A lysine projected from a helix on the sulfurtransferase TusA family protein of Ignisphaera aggregans, with nonpolar side chains and glutamates for neighbors. This site was the target of an antibody Fv.

Target sequence: MPLVLDLTGENVTCVEHPIVKVVKTLNEIQESEVVVIVSKDDIPSVKILEMIAEKMKFRITEVSEDNNVIKAKLVRETSK

Starting Fv: VH: QVQLVQSGAEVKKPGASVKVSCKASGYNSANDLIHWVRQAPGQGLEWMGETLAAPDLETYNEKFKGKATMTRDTSTSTAYMELSSLRSEDTAVYYCTIERAKDNYAEYWGQGTLVTVSS VL: DIVMTQTPLSLSVTPGQPASISCRSSQSLLYLIGRNYFEWYLQKPGQSPKLLIYKASNRFSGVPDRFSGSGSGTGFTLKISRVEAEDVGVYYCFQNFKAKSTFGGGTKLEIK

Co-folded model of the target and the binder:
Amino acid sequence: MPLVLDLTGENVTCVEHPIVKVVKTLNEIQESEVVVIVSKDDIPSVKILEMIAEKMKFRITEVSEDNNVIKAKLVRETSK
Amino acid sequence: QVQLVQSGAEVKKPGASVKVSCKASGYNSANDLIHWVRQAPGQGLEWMGETLAAPDLETYNEKFKGKATMTRDTSTSTAYMELSSLRSEDTAVYYCTIERAKDNYAEYWGQGTLVTVSS
Amino acid sequence: DIVMTQTPLSLSVTPGQPASISCRSSQSLLYLIGRNYFEWYLQKPGQSPKLLIYKASNRFSGVPDRFSGSGSGTGFTLKISRVEAEDVGVYYCFQNFKAKSTFGGGTKLEIK
Repeated sequence: MPLVLDLTGENVTCVEHPIVKVVKTLNEIQESEVVVIVSKDDIPSVKILEMIAEKMKFRITEVSEDNNVIKAKLVRETSK
Repeated sequence: QVQLVQSGAEVKKPGASVKVSCKASGYNSANDLIHWVRQAPGQGLEWMGETLAAPDLETYNEKFKGKATMTRDTSTSTAYMELSSLRSEDTAVYYCTIERAKDNYAEYWGQGTLVTVSS
Repeated sequence: DIVMTQTPLSLSVTPGQPASISCRSSQSLLYLIGRNYFEWYLQKPGQSPKLLIYKASNRFSGVPDRFSGSGSGTGFTLKISRVEAEDVGVYYCFQNFKAKSTFGGGTKLEIK
């Protein structure tokens, strides 16, 4: 089962911005894939999530969104 | 009303560097993307790169990696683009523009900064 | 990198007549969520570029309704139903897909 990082609703702490938590998690995990769920109040567009993923050497392979939430599957890029 | 005001025209010699500033007034958001665009005399628009201030991220057009350095100072609502090792072909108008994160398009454009590189 | 190819390179139009400008991308701009990250800009002589159309078909605020955008994936079209003198300038397509962006080569619109 893929790791899920749900940063919506009651899963969010008021101490650390969800963008920071995404970056830290992607930097620390060993797993090759992770599902990220974020509020659009915190990460307002899929494009920003793409920029974060690319920087952390992940690629988005699946994404869905509604008016409030982005859910994305990130897969670690392998070395060429 | 958001306005982007860029630093004034520069005349430089080959081998020098230049730092162009782009100050946003009326609104500032760390989640907004700032793009830099080049237009050489008589030529089309060429995307150079973009920055995001929080988190601090940048993406460059490969053509400008090592040539351009793009930074943000959120405390002054100012973006900077520095060109190093200037050559005559770097003569161009340089634009900054803001893409509002929620909109995903470049709505506000600076007036442009002419950088002239000549002996 | 995604290459954006505009046709024609220039266009000379009698006032009141329609005009059409095409842009093709080397890769689909239809992202996983069904959105086309594609824009049209107009640069009038001596001015900064101005946004006309975003997400392929949405007119930006204040843009006259004689401008319309269409297309999806790799092929996009800007139409002007009745060209006016104020429409003179260079039109650029722009892909804003993922983390890197690209302009097309431009299409110069002139009045006959």

The lysine was the target's Lys47. In the starting design it formed salt bridges with VH Glu50 and VH Glu99 and a hydrogen bond with VL Asn96. VH also covered the target's Ile19, Pro44, Ile48, Met51 and Ile52, while VL met Val46, Glu50 and a nearby strand.

Residues are numbered sequentially along each chain, without an antibody numbering scheme; those not marked VH or VL belong to the target. All structures and outcomes were computed, and none was measured in an experiment. Each design was made from the best so far, the working design, and compared with it.

## Design 1: VH Leu57 and VL Ala99

The first design had tyrosine in place of VH Leu57, which lay against Met51, Ile52 and Lys55, and valine in place of VL Ala99, which grazed Met51 and Glu54. It ranked lower and was set aside. No reliable pose emerged. The rigid ring may have fitted the helix less well than leucine, although the valine could also have been responsible.

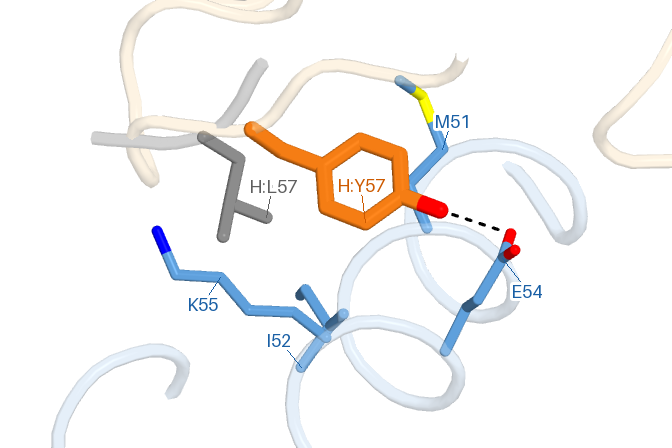
Tyrosine in place of VH Leu57 near Met51, Ile52, Glu54 and Lys55, with the old side chain gray, the new one orange and target residues blue. In every panel, a dashed line is a polar contact in that particular model; the discussion ignores those that don't recur across predictions.

## Design 2: VH Pro55 and VL Lys98

Asparagine was put in place of VH Pro55, which contacted Ile19 and Ile52, and phenylalanine in place of VL Lys98, which rested on Glu50. Predicted binding was reduced, and the Fv could not be placed with confidence. A polar amide beside isoleucines and an aromatic ring beside a carboxylate were both plausible mismatches.

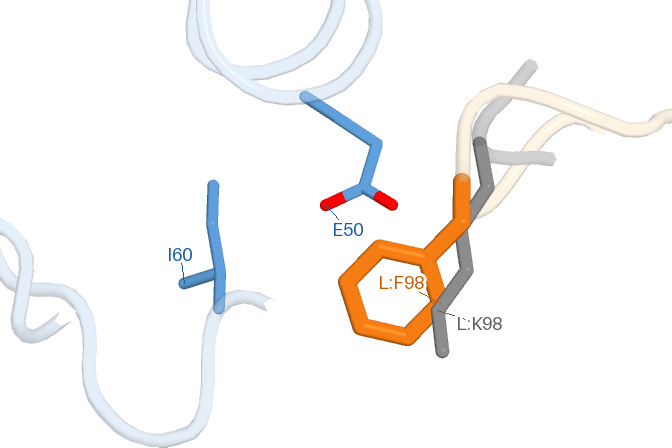
Phenylalanine in place of VL Lys98, with Glu50 and Ile60.

## Design 3: VL Tyr31 and VL Asn96

This design had lysine in place of VL Tyr31, which touched Val46 and hydrogen-bonded to Glu50, and glutamate in place of VL Asn96, a hydrogen-bond partner of Lys47. Predicted binding was essentially unchanged, so the working design stayed.

VL Lys31 held no lasting contact, VL Glu96 only brushed Lys47, and the VH Glu99 salt bridge was lost. However, the backbone of VL Lys98 and VL Ala99 now hydrogen-bonded to Lys47, perhaps offsetting the losses.

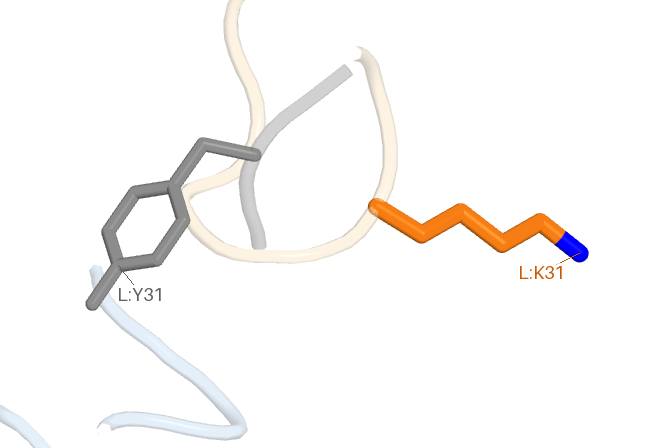
Lysine in place of VL Tyr31, with the old binder laid onto the new pose and no target residue close enough to draw.

## Design 4: VH Leu57 and VH Ala101

Phenylalanine went in place of VH Leu57, over Met51, Ile52 and Lys55, and methionine in place of VH Ala101, against Pro44. The design ranked far lower and gave no dependable pose. Both mutations added bulk where the chains already met, so crowding at either position was a possible cause.

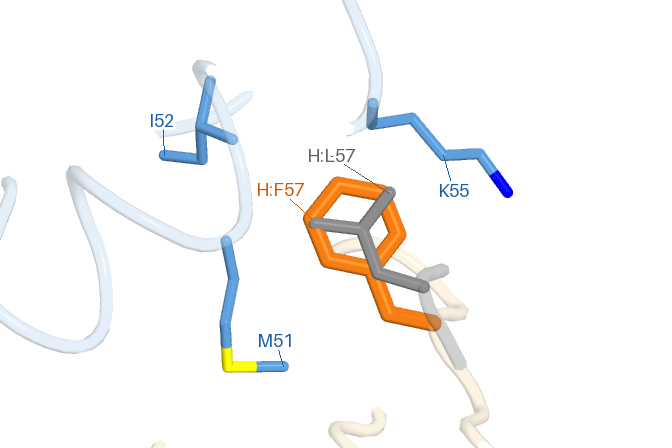
Phenylalanine in place of VH Leu57, with Met51, Ile52 and Lys55.

## Design 5: VH Asn104 and VL Lys100

Here threonine stood in place of VH Asn104, which skimmed Ser45 and Lys47, and proline in place of VL Lys100, which just reached Glu54. The Fv was predicted to bind much more weakly, and its position became uncertain. Such marginal contacts did not explain the loss. Proline restricts the backbone, so a distorted CDR-L3 was one possibility.

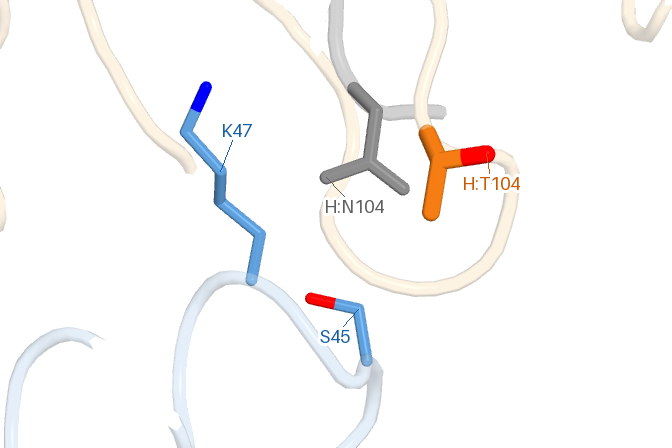
Threonine in place of VH Asn104, with Ser45 and Lys47.

## Design 6: VH Glu50 and VH Ala54

Valine was introduced in place of VH Glu50, which paired with Lys47 and touched Met51, and phenylalanine in place of VH Ala54, which scarcely reached Ile19. Predicted binding was improved, and this became the working design.

VH Val50 kept the Met51 contact, and VH Phe54 settled against His17 and Ile19. The VH Glu50 salt bridge was gone, as was one between VL Arg35 and Glu65. Added nonpolar contact may have outweighed these losses, particularly as VH Glu99 still paired with Lys47, but the two mutations were not separated.

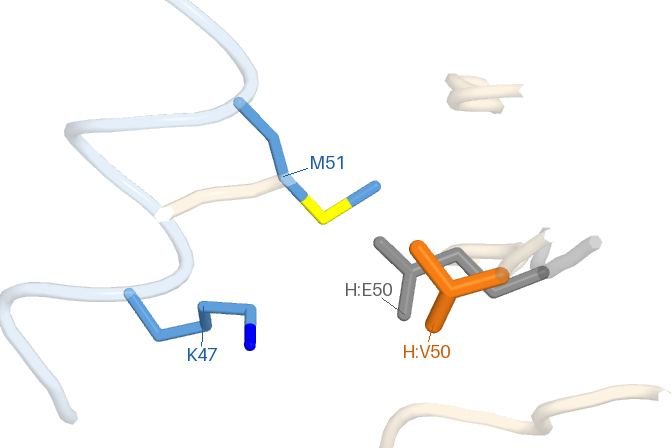
Valine in place of VH Glu50, with Lys47 and Met51.

## Design 7: VH Pro55 and VL Ile33

The next design carried isoleucine in place of VH Pro55, between Ile19 and Ile52, and tyrosine in place of VL Ile33, against Val63 and Glu65. It ranked far lower. VH Ile55 retained Ile19 but lost Ile52, and VL Tyr33 found no stable partner. Proline may have given CDR-H2 a shape that a nonpolar side chain alone could not preserve.

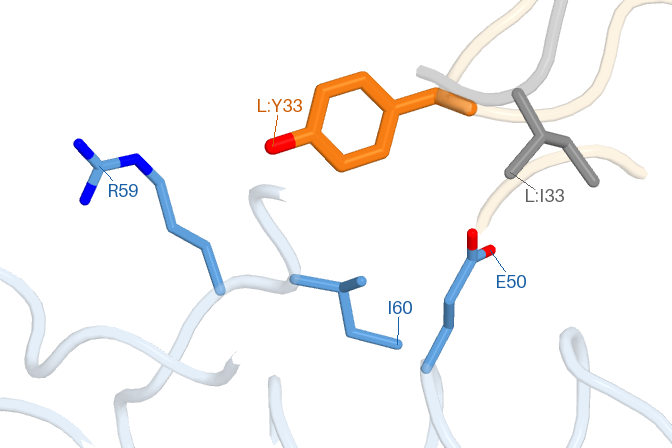
Tyrosine in place of VL Ile33, with Glu50, Arg59 and Ile60 and the old binder laid onto the new pose.

## Design 8: VH Phe54 and VH Ala101

Isoleucine was tried in place of VH Phe54, which covered His17 and Ile19, with glycine in place of VH Ala101, beside Pro44. The ranking hardly moved, and neither mutation was kept.

VH Ile54 made no persistent contact, and VH Gly101 only grazed Pro44 and Ser45. VL Arg35 regained its salt bridge with Glu65, possibly compensating, though it also approached the like-charged Lys40. The phenylalanine thus appeared dispensable in this combination.

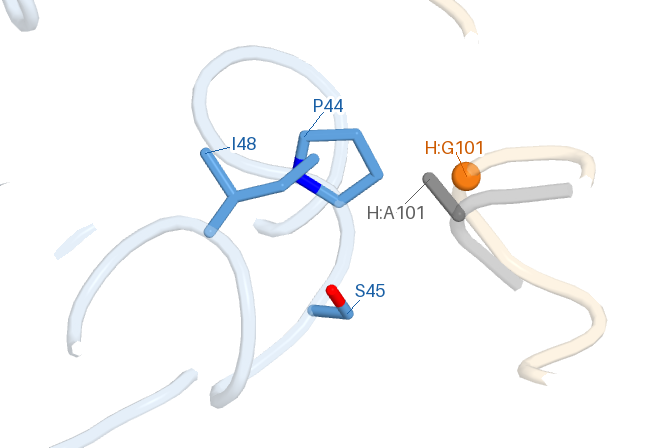
Glycine in place of VH Ala101, with Pro44, Ser45 and Ile48.

## Design 9: VH Ala101 and VL Tyr31

Valine went in place of VH Ala101, on Pro44, and tryptophan in place of VL Tyr31, which touched Val46 and Val63 and hydrogen-bonded to Glu50. This design was predicted to bind more weakly.

VH Val101 added Ile48, while VL Trp31 kept both valines but lost the hydrogen bond. The VL Ala99 backbone bonded to Glu50, but VH Leu57 left Lys55 and VL Ile33 left Glu65. The larger side chains may have nudged the Fv out of its earlier fit.

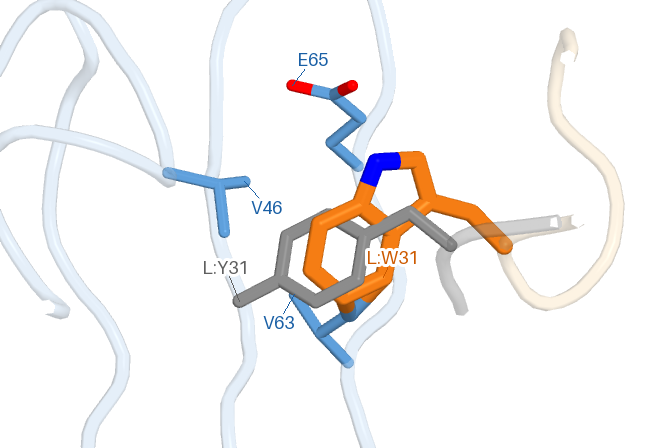
Tryptophan in place of VL Tyr31, with Val46, Val63 and Glu65 and the old binder laid onto the new pose.

## Design 10: VH Ala101 and VL Leu32

This design placed tyrosine in place of VH Ala101, on Pro44, and tryptophan in place of VL Leu32, which ran along Thr61, Glu62 and Val63. Predicted binding was reduced. VH Tyr101 reached nothing beyond Pro44, VL Trp32 traded the strand for Val46, and VL Tyr31 lost Val63. The extra bulk seemed to displace contacts more than add them.

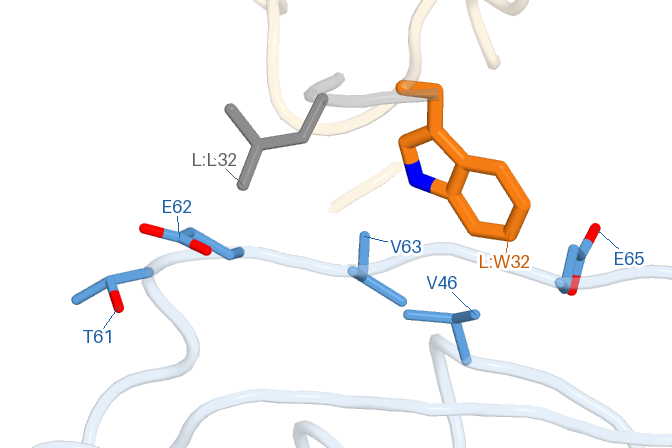
Tryptophan in place of VL Leu32, with Val46, Thr61, Glu62, Val63 and Glu65.

## Design 11: VH Lys102 and VL Asn96

Threonine was used in place of VH Lys102, at the fringe of Pro44, and phenylalanine in place of VL Asn96, which hydrogen-bonded to Lys47. The result ranked lower.

VH Thr102 had no consistent contact, and VL Phe96 bonded to Lys47 through its backbone. VL Arg35 paired with Glu65 again, but the VH Glu99 salt bridge and some CDR-L1 packing on the strand disappeared. A nonpolar ring probably made a poor neighbor for the lysine's charge.

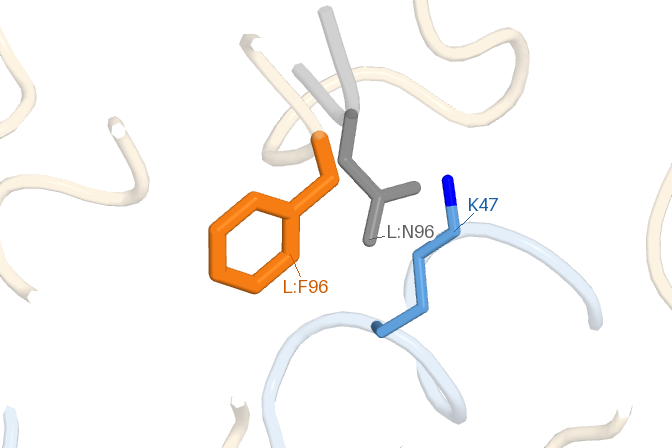
Phenylalanine in place of VL Asn96, with Lys47.

## Design 12: VL Leu32 and VL Ile33

Aspartate was put in place of VL Leu32, which lay along Thr61 to Val63, and leucine in place of VL Ile33, which met Val63 and Glu65. Predicted binding stayed about the same, and the working design was retained.

VL Asp32 contacted Ser64, VL Leu33 only brushed Glu65, and VL Arg35 formed a salt bridge with Glu65. This edge of the site appeared able to exchange nonpolar packing for a charge pair.

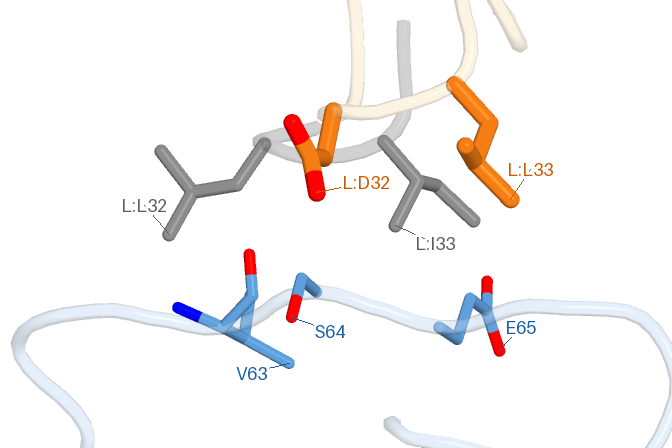
Aspartate in place of VL Leu32 and leucine in place of VL Ile33, with Val63, Ser64 and Glu65 and the old binder laid onto the new pose.

## Design 13: VH Thr51 and VH Glu58

The mutations were asparagine in place of VH Thr51, in faint contact with Met51, and isoleucine in place of VH Glu58, similarly close to Met51 and Lys55. The design ranked lower. Neither new residue held on to the target. So little contact was lost that the cause remained unclear, though CDR-H2 may have been less well supported.

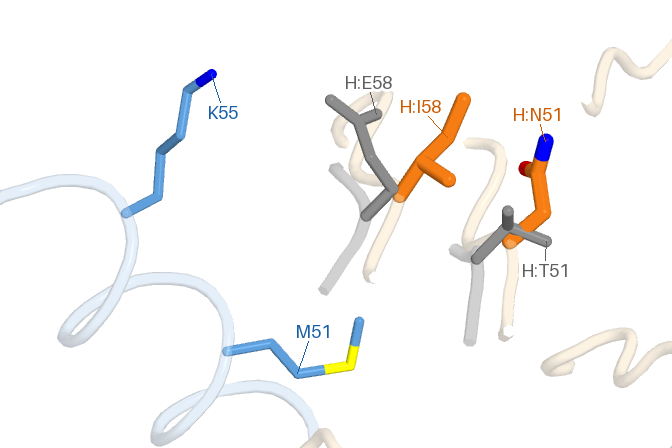
Isoleucine in place of VH Glu58 and asparagine in place of VH Thr51, with Met51 and Lys55.

## Design 14: VH Leu33 and VH Leu57

Glycine was introduced in place of both VH Leu33, against Lys47 and Met51, and VH Leu57, against Met51, Ile52 and Lys55. Predicted binding was sharply reduced, with no trustworthy pose. Removing both side chains presumably uncovered Met51 and loosened the loops, but their separate shares were unknown.

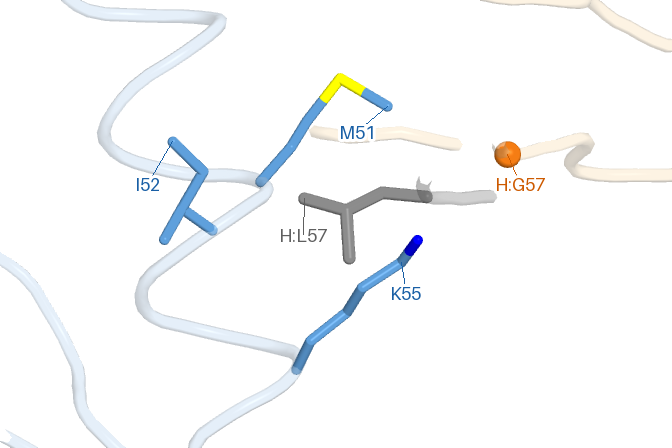
Glycine in place of VH Leu57, with Met51, Ile52 and Lys55.

## Design 15: VH Asn31 and VH Phe54

This design had isoleucine in place of VH Asn31, which touched Pro44, and tryptophan in place of VH Phe54, which touched His17 and Ile19. It was predicted to bind more weakly. Both new side chains met the same partners as before, so the contacts offered no explanation.

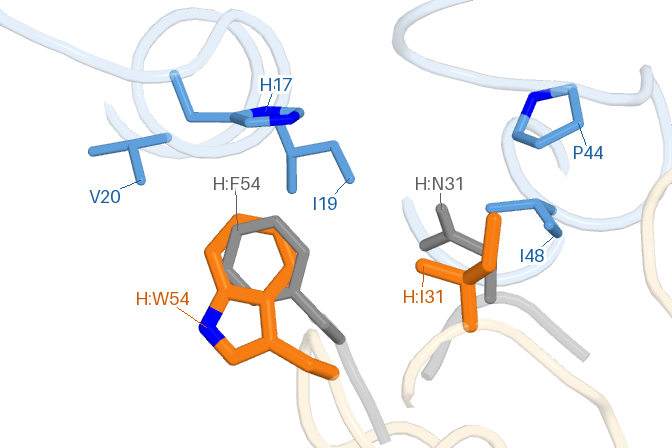
Tryptophan in place of VH Phe54 and isoleucine in place of VH Asn31, with His17, Ile19, Val20, Pro44 and Ile48.

## Design 16: VH Leu33 and VL Ala99

Threonine went in place of both VH Leu33, which rested on Lys47 and Met51, and VL Ala99, which lightly touched those residues and Glu54. The design ranked far higher and became the working design.

VH Thr33 only skimmed its former partners, whereas VL Thr99 lay against Glu50, Met51 and Glu54 and hydrogen-bonded to Glu54. VH Asn31 also gained Ile48, and VH Phe54 gained Val20. The smaller residue at VH 33 may have let the Fv sit closer, while VL Thr99 offered a hydroxyl that the similarly shaped valine of design 1 lacked. Neither mutation was tested alone.

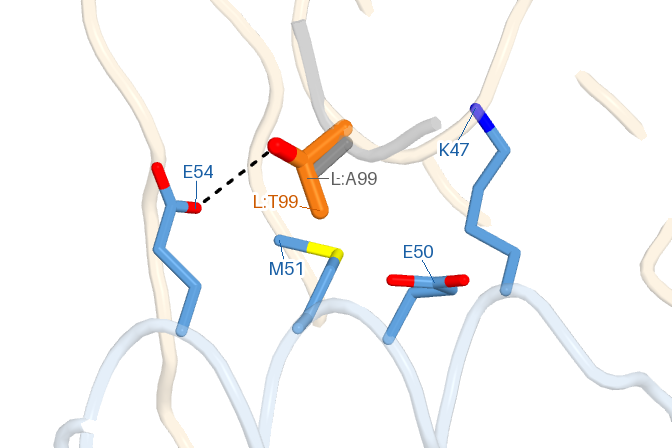
Threonine in place of VL Ala99, with Lys47, Glu50, Met51 and Glu54.

## Design 17: VH Pro55 and VH Glu58

Valine was put in place of VH Pro55, against Ile19 and Ile52, and threonine in place of VH Glu58, at the edge of Met51. Predicted binding was greatly reduced.

VH Val55 touched Ile19 and Val20 but left Ile52, and VH Thr58 made no lasting contact. VH Asn31 lost Ile48, VH Leu52 lost Met51, and VH Phe54 lost Ile19. These wider losses again suggested that proline helped position CDR-H2.

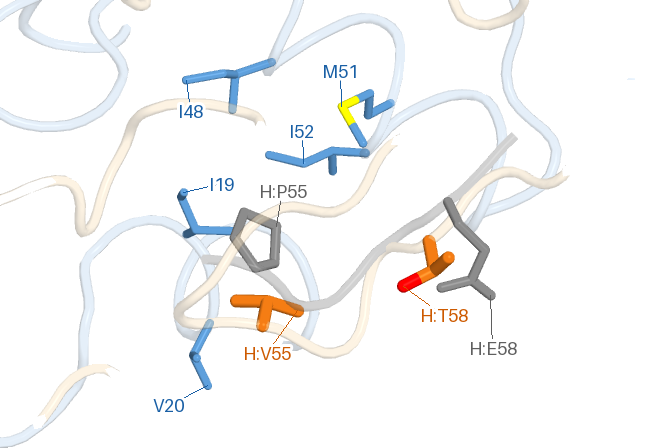
Valine in place of VH Pro55 and threonine in place of VH Glu58, with Ile19, Val20, Ile48, Met51 and Ile52.

## What the target wanted from a binder

Design 16 was the best overall, carrying VH Thr33, VH Val50, VH Phe54 and VL Thr99. It ranked far higher than the starting design, and its interface was predicted with moderate confidence.

Final Fv: VH: QVQLVQSGAEVKKPGASVKVSCKASGYNSANDTIHWVRQAPGQGLEWMGVTLAFPDLETYNEKFKGKATMTRDTSTSTAYMELSSLRSEDTAVYYCTIERAKDNYAEYWGQGTLVTVSS VL: DIVMTQTPLSLSVTPGQPASISCRSSQSLLYLIGRNYFEWYLQKPGQSPKLLIYKASNRFSGVPDRFSGSGSGTGFTLKISRVEAEDVGVYYCFQNFKTKSTFGGGTKLEIK

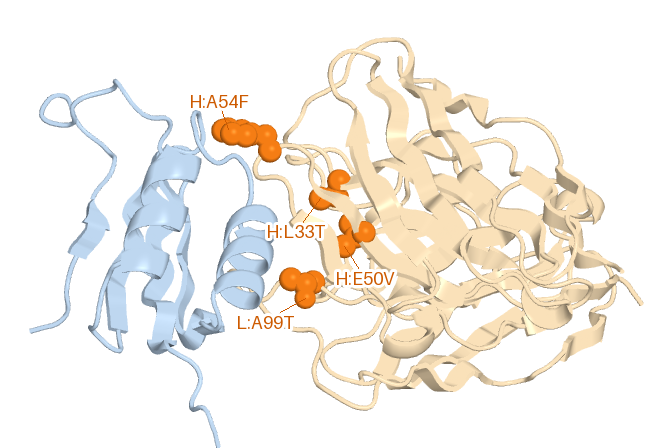
The final complex, with the target pale blue, the binder pale orange and side chains that differ from the start as orange spheres.

Because mutations came in pairs, preferences at single positions remained inferences. The predictions favored nonpolar cover for Ile19, Val20, Ile48, Met51 and Ile52, supplied by VH Leu52, VH Phe54, VH Pro55 and VH Leu57. Every design that replaced the proline or VH Leu57 ranked lower, whereas VH 54 was more forgiving.

Around the charged residues, the predictions favored polar partners: VH Glu99 and VL Asn96 for Lys47, VL Tyr31 for Glu50, and the hydroxyls of VL Thr99 and VH Thr59 for Glu54. A second carboxylate for Lys47 was unnecessary, and the strand contacts of CDR-L1 allowed some exchange.

Elsewhere they favored small side chains, with threonine at VH 33 and alanine at VH 101 beside Pro44. The changes to avoid were added bulk at VH 101, aromatic rings at VH 57, VL 32, VL 33, VL 96 or VL 98, and glycines that stripped the cover from Met51.